Q: The target is a GNAT family N-acetyltransferase from Pediococcus: MEAKMVRGATGPVYMDALEIRKKVFIEEQGIDPALEFDENEDFFTYFVGYDEAKPIVTARARRVDDDTWVVQRVATKTGYRRHGLARDLFEFIEAQAVKMNIKKIKLHAQESAEPFYFAMNYERVSGPEMEAGIVHYWMEKAI

The starting design is a 77-residue minibinder: NLPYFDDSMSEEEREELARQYAEEIPQLLEEYEKRAPTDPEAARLYELFKRQRRKAGNSVMKLERVYRLSLMFLPPQ

Predicted starting complex, target first:
Amino acid sequence: MEAKMVRGATGPVYMDALEIRKKVFIEEQGIDPALEFDENEDFFTYFVGYDEAKPIVTARARRVDDDTWVVQRVATKTGYRRHGLARDLFEFIEAQAVKMNIKKIKLHAQESAEPFYFAMNYERVSGPEMEAGIVHYWMEKAI
Amino acid sequence: NLPYFDDSMSEEEREELARQYAEEIPQLLEEYEKRAPTDPEAARLYELFKRQRRKAGNSVMKLERVYRLSLMFLPPQ
């Protein structure tokens, strides 16, 4: 799998991330497009994983203090979810975070995604929180 | 289709690209405006893209985003 990143909400890599978010969050999950795009788009670094030049998995990250990234909007296209591609993207994200002098990654995981993050050595650091009708937990990893 | 913004572009090239985006965006927004009376999603997108266009000013990067997003949500022909 090839992975690419871009800082800020511009360019073809960012638009590939949006295409994945459109398919997964809007078309599949029914999220209102006007809510999916927020005022914070410019503050993130965007990551996209490609399978045979097709964009298939994405996430975004932003620095929240001197040494911590928060990762959000993790999405994989239907049909690619059992092929280890999201894990490959997270390995790329963590490698880039290390280069950027980041020491910790945080994320707000849906309950169903916890086994994926546990397998990547993330740990749960909060109790359950309801968000959009789905239970979530804060998880983090020292890198 | 218009090219993507590229960090290697000269200031003159960036200004020309921004002007081209600004010229194209009104036509794209008309497609949402036409559908808005009968399509609540188009109505919400029209308001969103109008707001984003106003905030973009002359920023080539923000104009590119409005241009590309406006194209992405048009229905298939």

How does it sit on the target?

A: Binder helix 3 lays L69, M72 and F73 against a patch formed by target L18, K22, I26 and F37, while its R65 pairs with target D42. Helix 2 covers target D32 to A34, and the binder's loop residue Y4 rests by target P12. These structures, and every gain, loss or unchanged result, are computed estimates rather than measurements.

Q: What comes of R to F at position 68 with M to H at position 72?

A: A large predicted loss. Binder R68 lies against target M15, and binder M72 against target L18 and K22. The variant has no reliable placement, and neither mutation can be blamed alone.

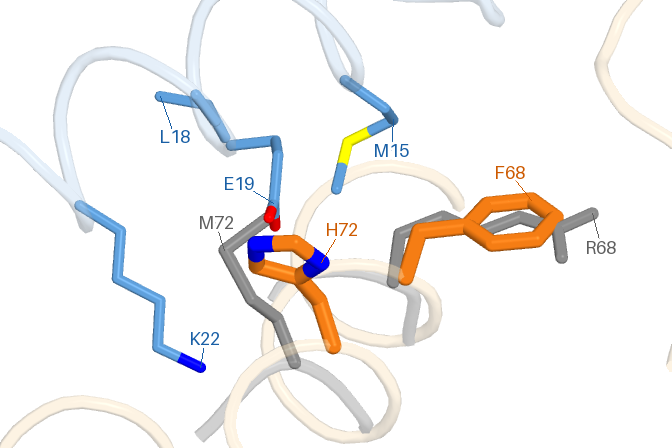
M to H at position 72 and R to F at position 68 near target M15, L18 and K22, with old side chains gray, new ones orange and target residues blue. Each close-up shows one of several predicted models, with close polar atoms joined by dashes; the discussion ignores those that don't recur across predictions.

Q: And Y to W at position 4, F to T at position 5 and F to V at position 73?

A: This is predicted to bind far more weakly, with its pose unresolved. Binder Y4 covers target G11, P12 and M15, while binder F5 only grazes target T10. Valine may be too short to replace binder F73 against target I26 and F37, though this step cannot isolate that.

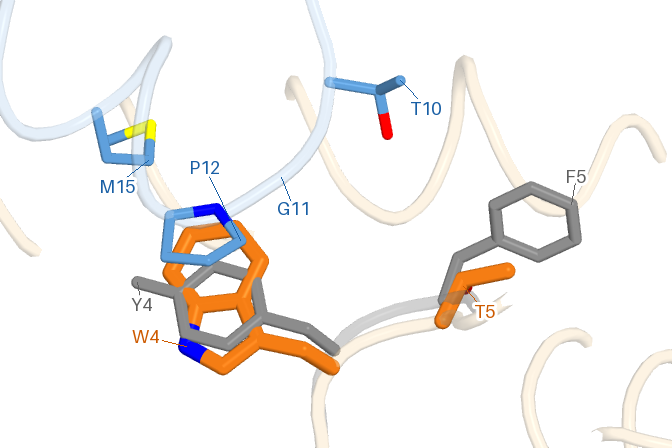
Y to W at position 4 and F to T at position 5, overlaid on the earlier pose near target T10, P12 and M15.

Q: R to W at position 44 with L to P at position 69?

A: The pair is expected to hurt badly. It removes the charge pairing with target D32 and a leucine touching target L18 and F37. Proline could also distort helix 3, but no dependable structure shows this.

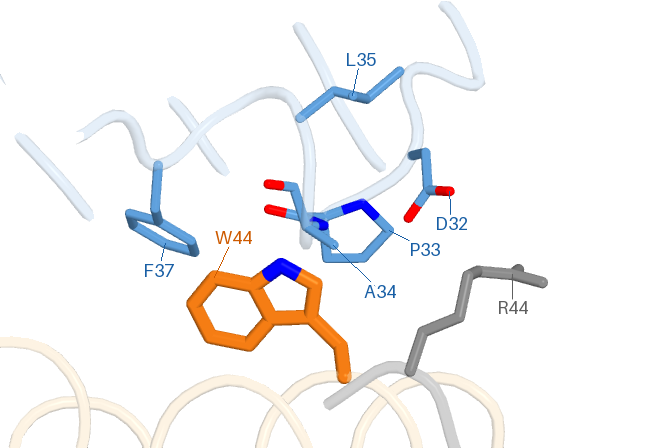
R to W at position 44, overlaid on the earlier pose near target D32 and P33.

Q: R to L at position 65 with M to N at position 72?

A: A much poorer predicted binder, with uncertain contacts. Leucine cannot form a salt bridge to target D42, and polar asparagine plausibly suits target L18 less than methionine does.

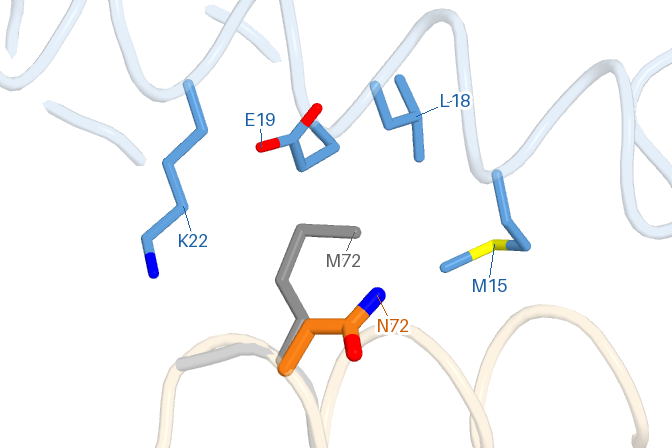
M to N at position 72, overlaid on the earlier pose near target L18 and K22.

Q: What about E to Y at position 41 with M to F at position 72?

A: Another large predicted loss, without a trustworthy pose. Binder E41 originally touches target P33. A rigid ring may fit between target L18 and K22 less easily than flexible methionine, but either mutation could be responsible.

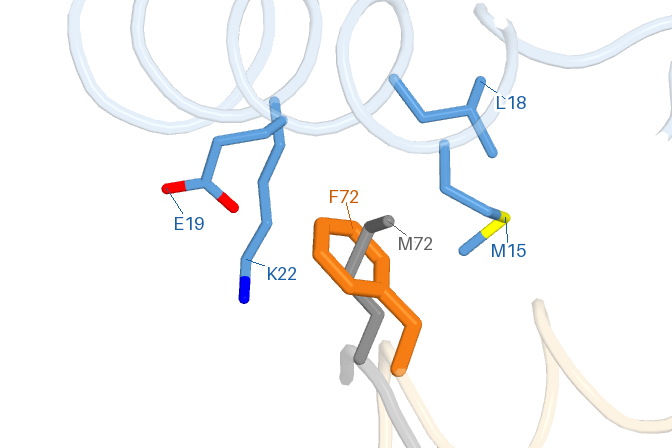
M to F at position 72 near target L18 and K22.

Q: Y to Q at position 4 alone?

A: It is predicted to bind worse. Glutamine's placement is unclear, but tyrosine's broad ring probably covers target G11, P12 and M15 better than a slim polar chain can.

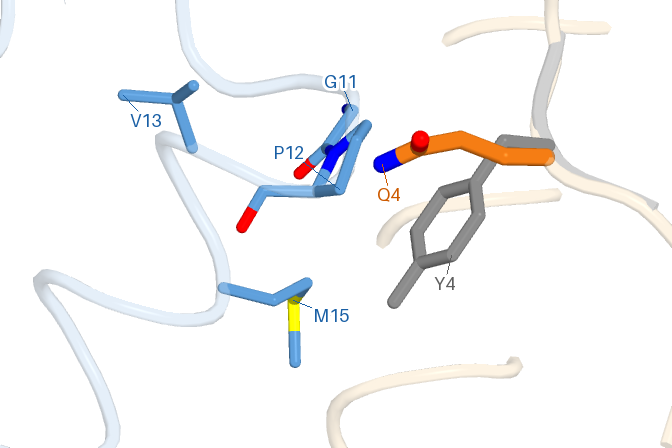
Y to Q at position 4, overlaid on the earlier pose near target G11, P12 and M15.

Q: R to N at position 65 with F to Q at position 73?

A: Predicted binding is far weaker, so the starting design remains the incumbent, the best so far. The charge facing target D42 and the ring against target I26 and F37 both disappear, and no clear pose emerges.

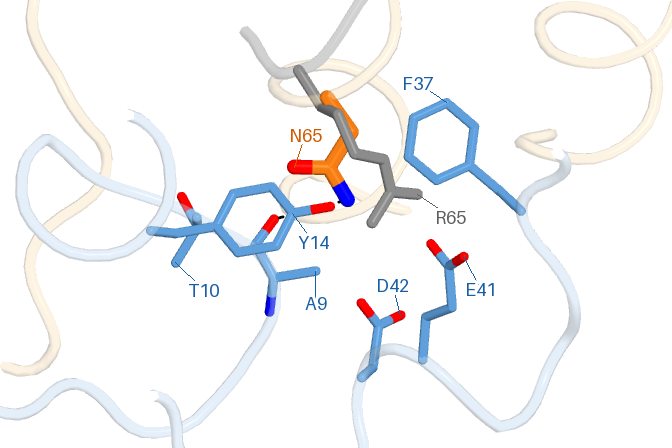
R to N at position 65 near target Y14 and D42.

Q: R to N at position 44 alone?

A: A predicted gain, making this the incumbent. A hydrogen bond replaces the salt bridge to target D32, while target P33 gains contact with binder L48 and loses it with binder E41 and F73. The shorter polar side chain may let helix 2 settle better against this loop.

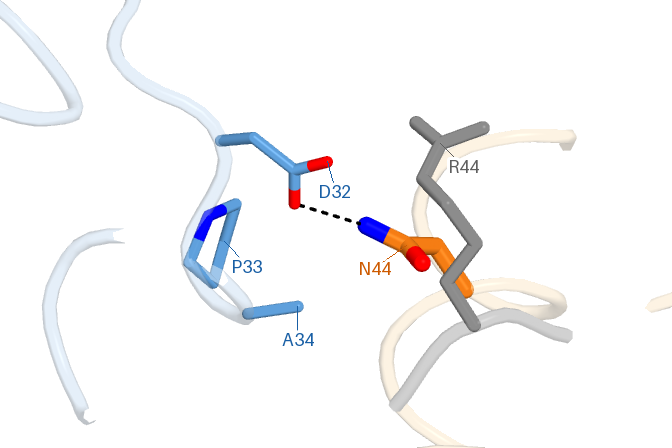
R to N at position 44 near target D32 and P33.

Q: On that incumbent, R to V at position 65?

A: It is expected to hurt. Arginine leans on target Y14 and pairs with target D42. The new pose is uncertain, but valine has neither the reach nor the charge, which likely explains the loss.

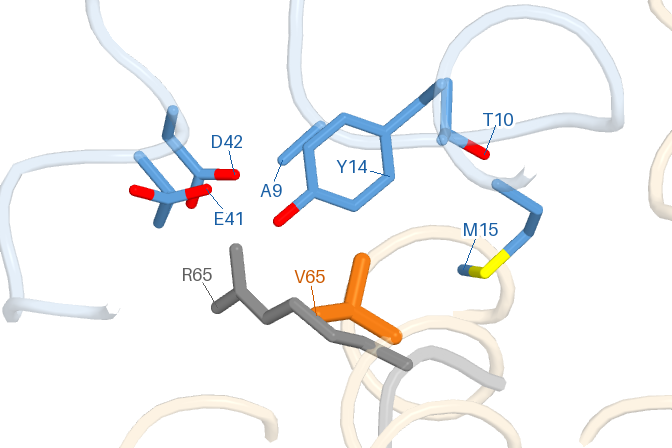
R to V at position 65 near target Y14 and D42.

Q: Y to R at position 4 with L to I at position 45?

A: This is predicted to bind much worse and cannot be placed reliably. It removes the ring over target P12 and M15 and reshapes the side chain on target P33; their shares are unknown.

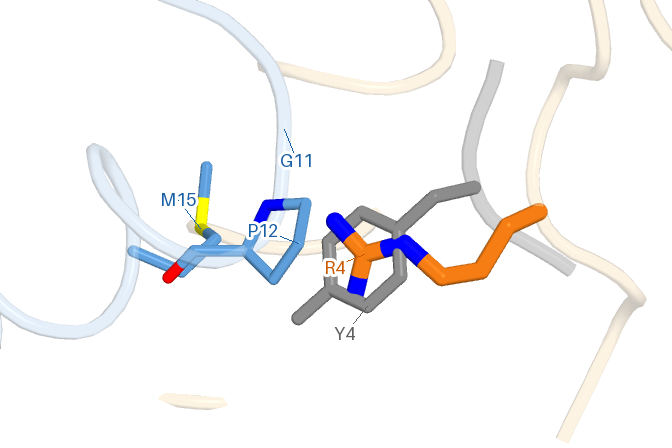
Y to R at position 4 near target G11, P12 and M15.

Q: K to R at position 55 with R to F at position 68?

A: The variant is predicted to bind more tightly, and both mutations carry forward. Binder R55 keeps the salt bridge to target E39, and binder F68 stays on target M15, whose nonpolar side chain may prefer a ring. Neither earns sole credit, but this hints that histidine at position 72 was the trouble in the first step.

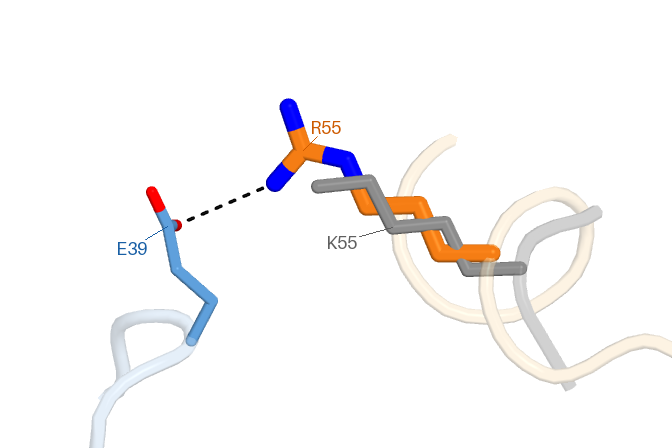
K to R at position 55 near target E39.

Q: E to D at position 64, R to K at position 65 and L to I at position 69?

A: A large predicted loss. The incumbent's E64 hydrogen-bonds to target T10 and the G11 backbone, its R65 pairs with target D42, and its L69 touches target L18. The new contacts are unresolved, but with charges preserved, length and shape seem to matter.

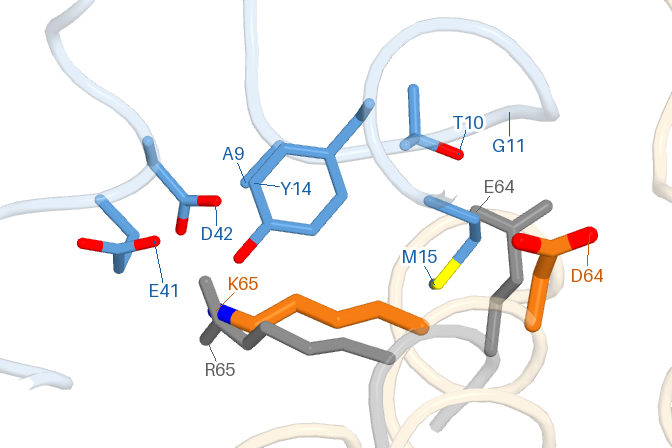
R to K at position 65 and E to D at position 64 near target T10, G11 and D42.

Q: Y to F at position 32, L to F at position 48 and M to R at position 61?

A: Together they give a poorer predicted binder. Binder F48 keeps target A34 but loses target P33, a possible cause. Position 61 still touches target T10, and position 32 has no lasting contact either way.

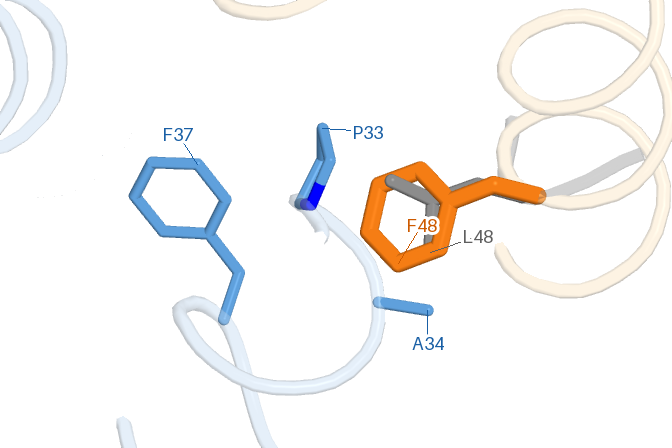
L to F at position 48 near target P33, A34 and F37.

Q: N to Q at position 1, Y to F at position 32 and K to R at position 62?

A: This step is expected to help, and all three join the incumbent. Where lysine only brushes target D42, binder R62 forms a salt bridge. That is a plausible but unisolated cause; the other two positions make no persistent target contact.

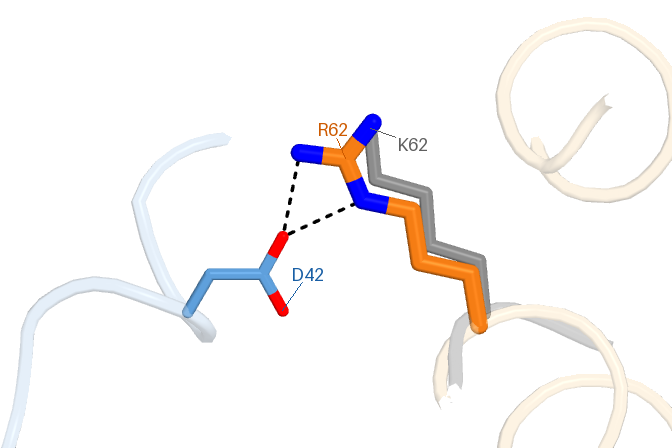
K to R at position 62 near target D42.

Q: L to F at position 48 by itself?

A: It is predicted to bind more weakly. The ring keeps target A34 and reaches target F37, but again gives up target P33. Leucine apparently fits this loop better, and it stays.

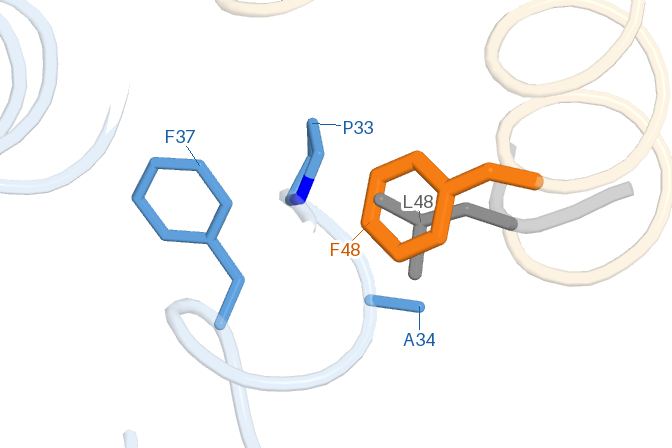
L to F at position 48 beside target P33, A34 and F37.

Q: F to I at position 5 with Q to K at position 27?

A: A predicted gain, and both are kept. Position 5 only grazes target T10 before and after, and position 27 has no stable target contact, so the contacts do not explain it.

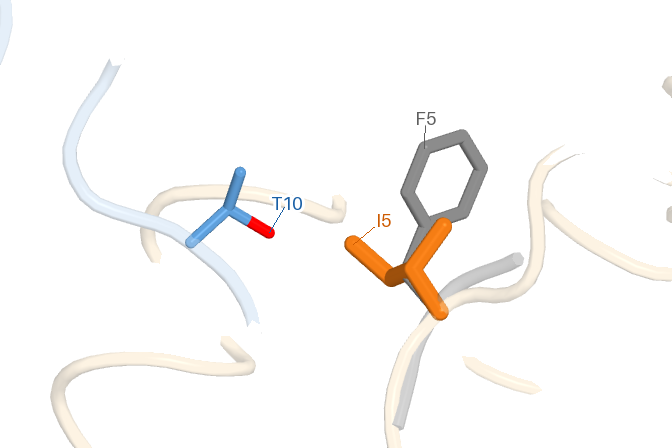
F to I at position 5 near target T10.

Q: R to F at position 51 with R to I at position 65?

A: A far poorer predicted binder, with no settled pose. Binder R51 scarcely meets target A34, whereas binder R65 touches target A9, Y14 and M15 and pairs with D42. Losing R65 is the likelier cause, given the valine result.

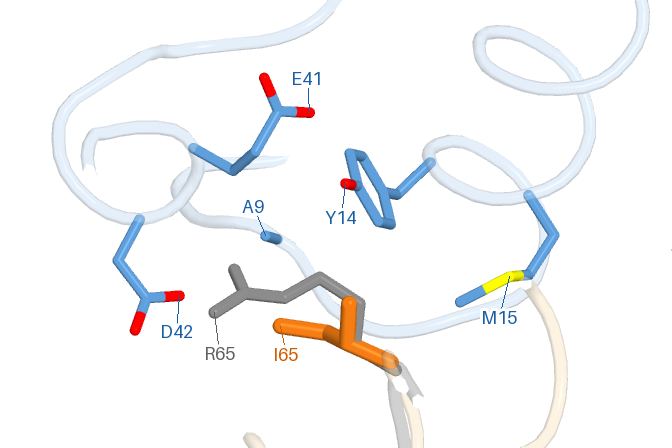
R to I at position 65 near target A9, Y14, M15 and D42.

Q: Y to Q at position 4, R to Y at position 65 and L to F at position 69?

A: They are expected to hurt greatly, and the incumbent stands. The ring on target P12 and the charge facing target D42 go, while the residue on target F37 grows bulkier. The pose is uncertain and the effects cannot be separated.

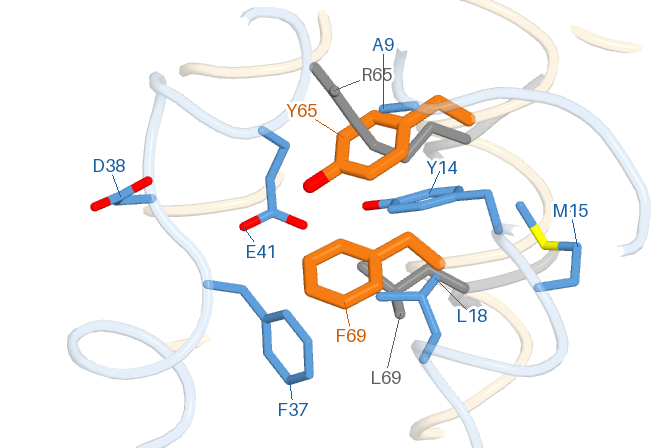
R to Y at position 65 and L to F at position 69 near target Y14, L18 and F37.

Q: Which design is best overall?

A: This one, predicted to bind far better than the start, with a confidently modelled interface: QLPYIDDSMSEEEREELARQYAEEIPKLLEEFEKRAPTDPEAANLYELFKRQRRRAGNSVMRLERVYFLSLMFLPPQ

Its new residues are Q1, I5, K27, F32, N44, R55, R62 and F68.

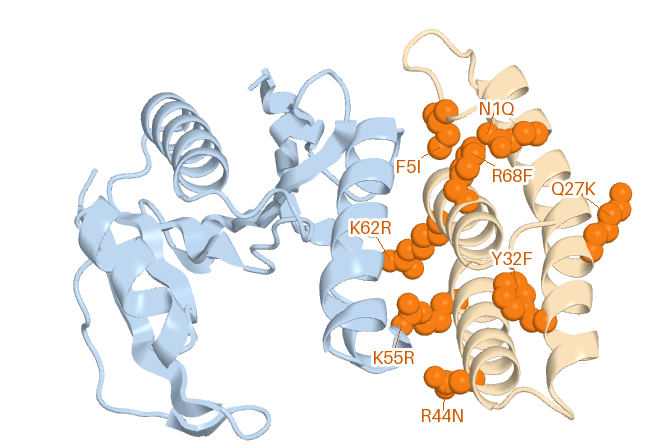
The final complex, with the target pale blue, the binder pale orange and side chains that differ from the start as orange spheres.

Q: What does this target want from a binder?

A: The predictions favor nonpolar packing bordered by well-placed polar partners. Single mutations support four binder choices: aromatic Y4 over target P12 and M15, short polar N44 at target D32, L48 on target P33 and A34, and long, positive R65 across target Y14 and D42.

Combined steps suggest, less firmly, arginines at binder positions 55 and 62 for target E39 and D42, and binder F68 on target M15. They also favor keeping binder E64 for its hydrogen bonds, and binder L69, M72 and F73 against target L18, K22, I26 and F37. The predictions argue against replacing binder Y4 or R65, putting phenylalanine at position 48, or bringing proline or polar residues into the nonpolar face of helix 3.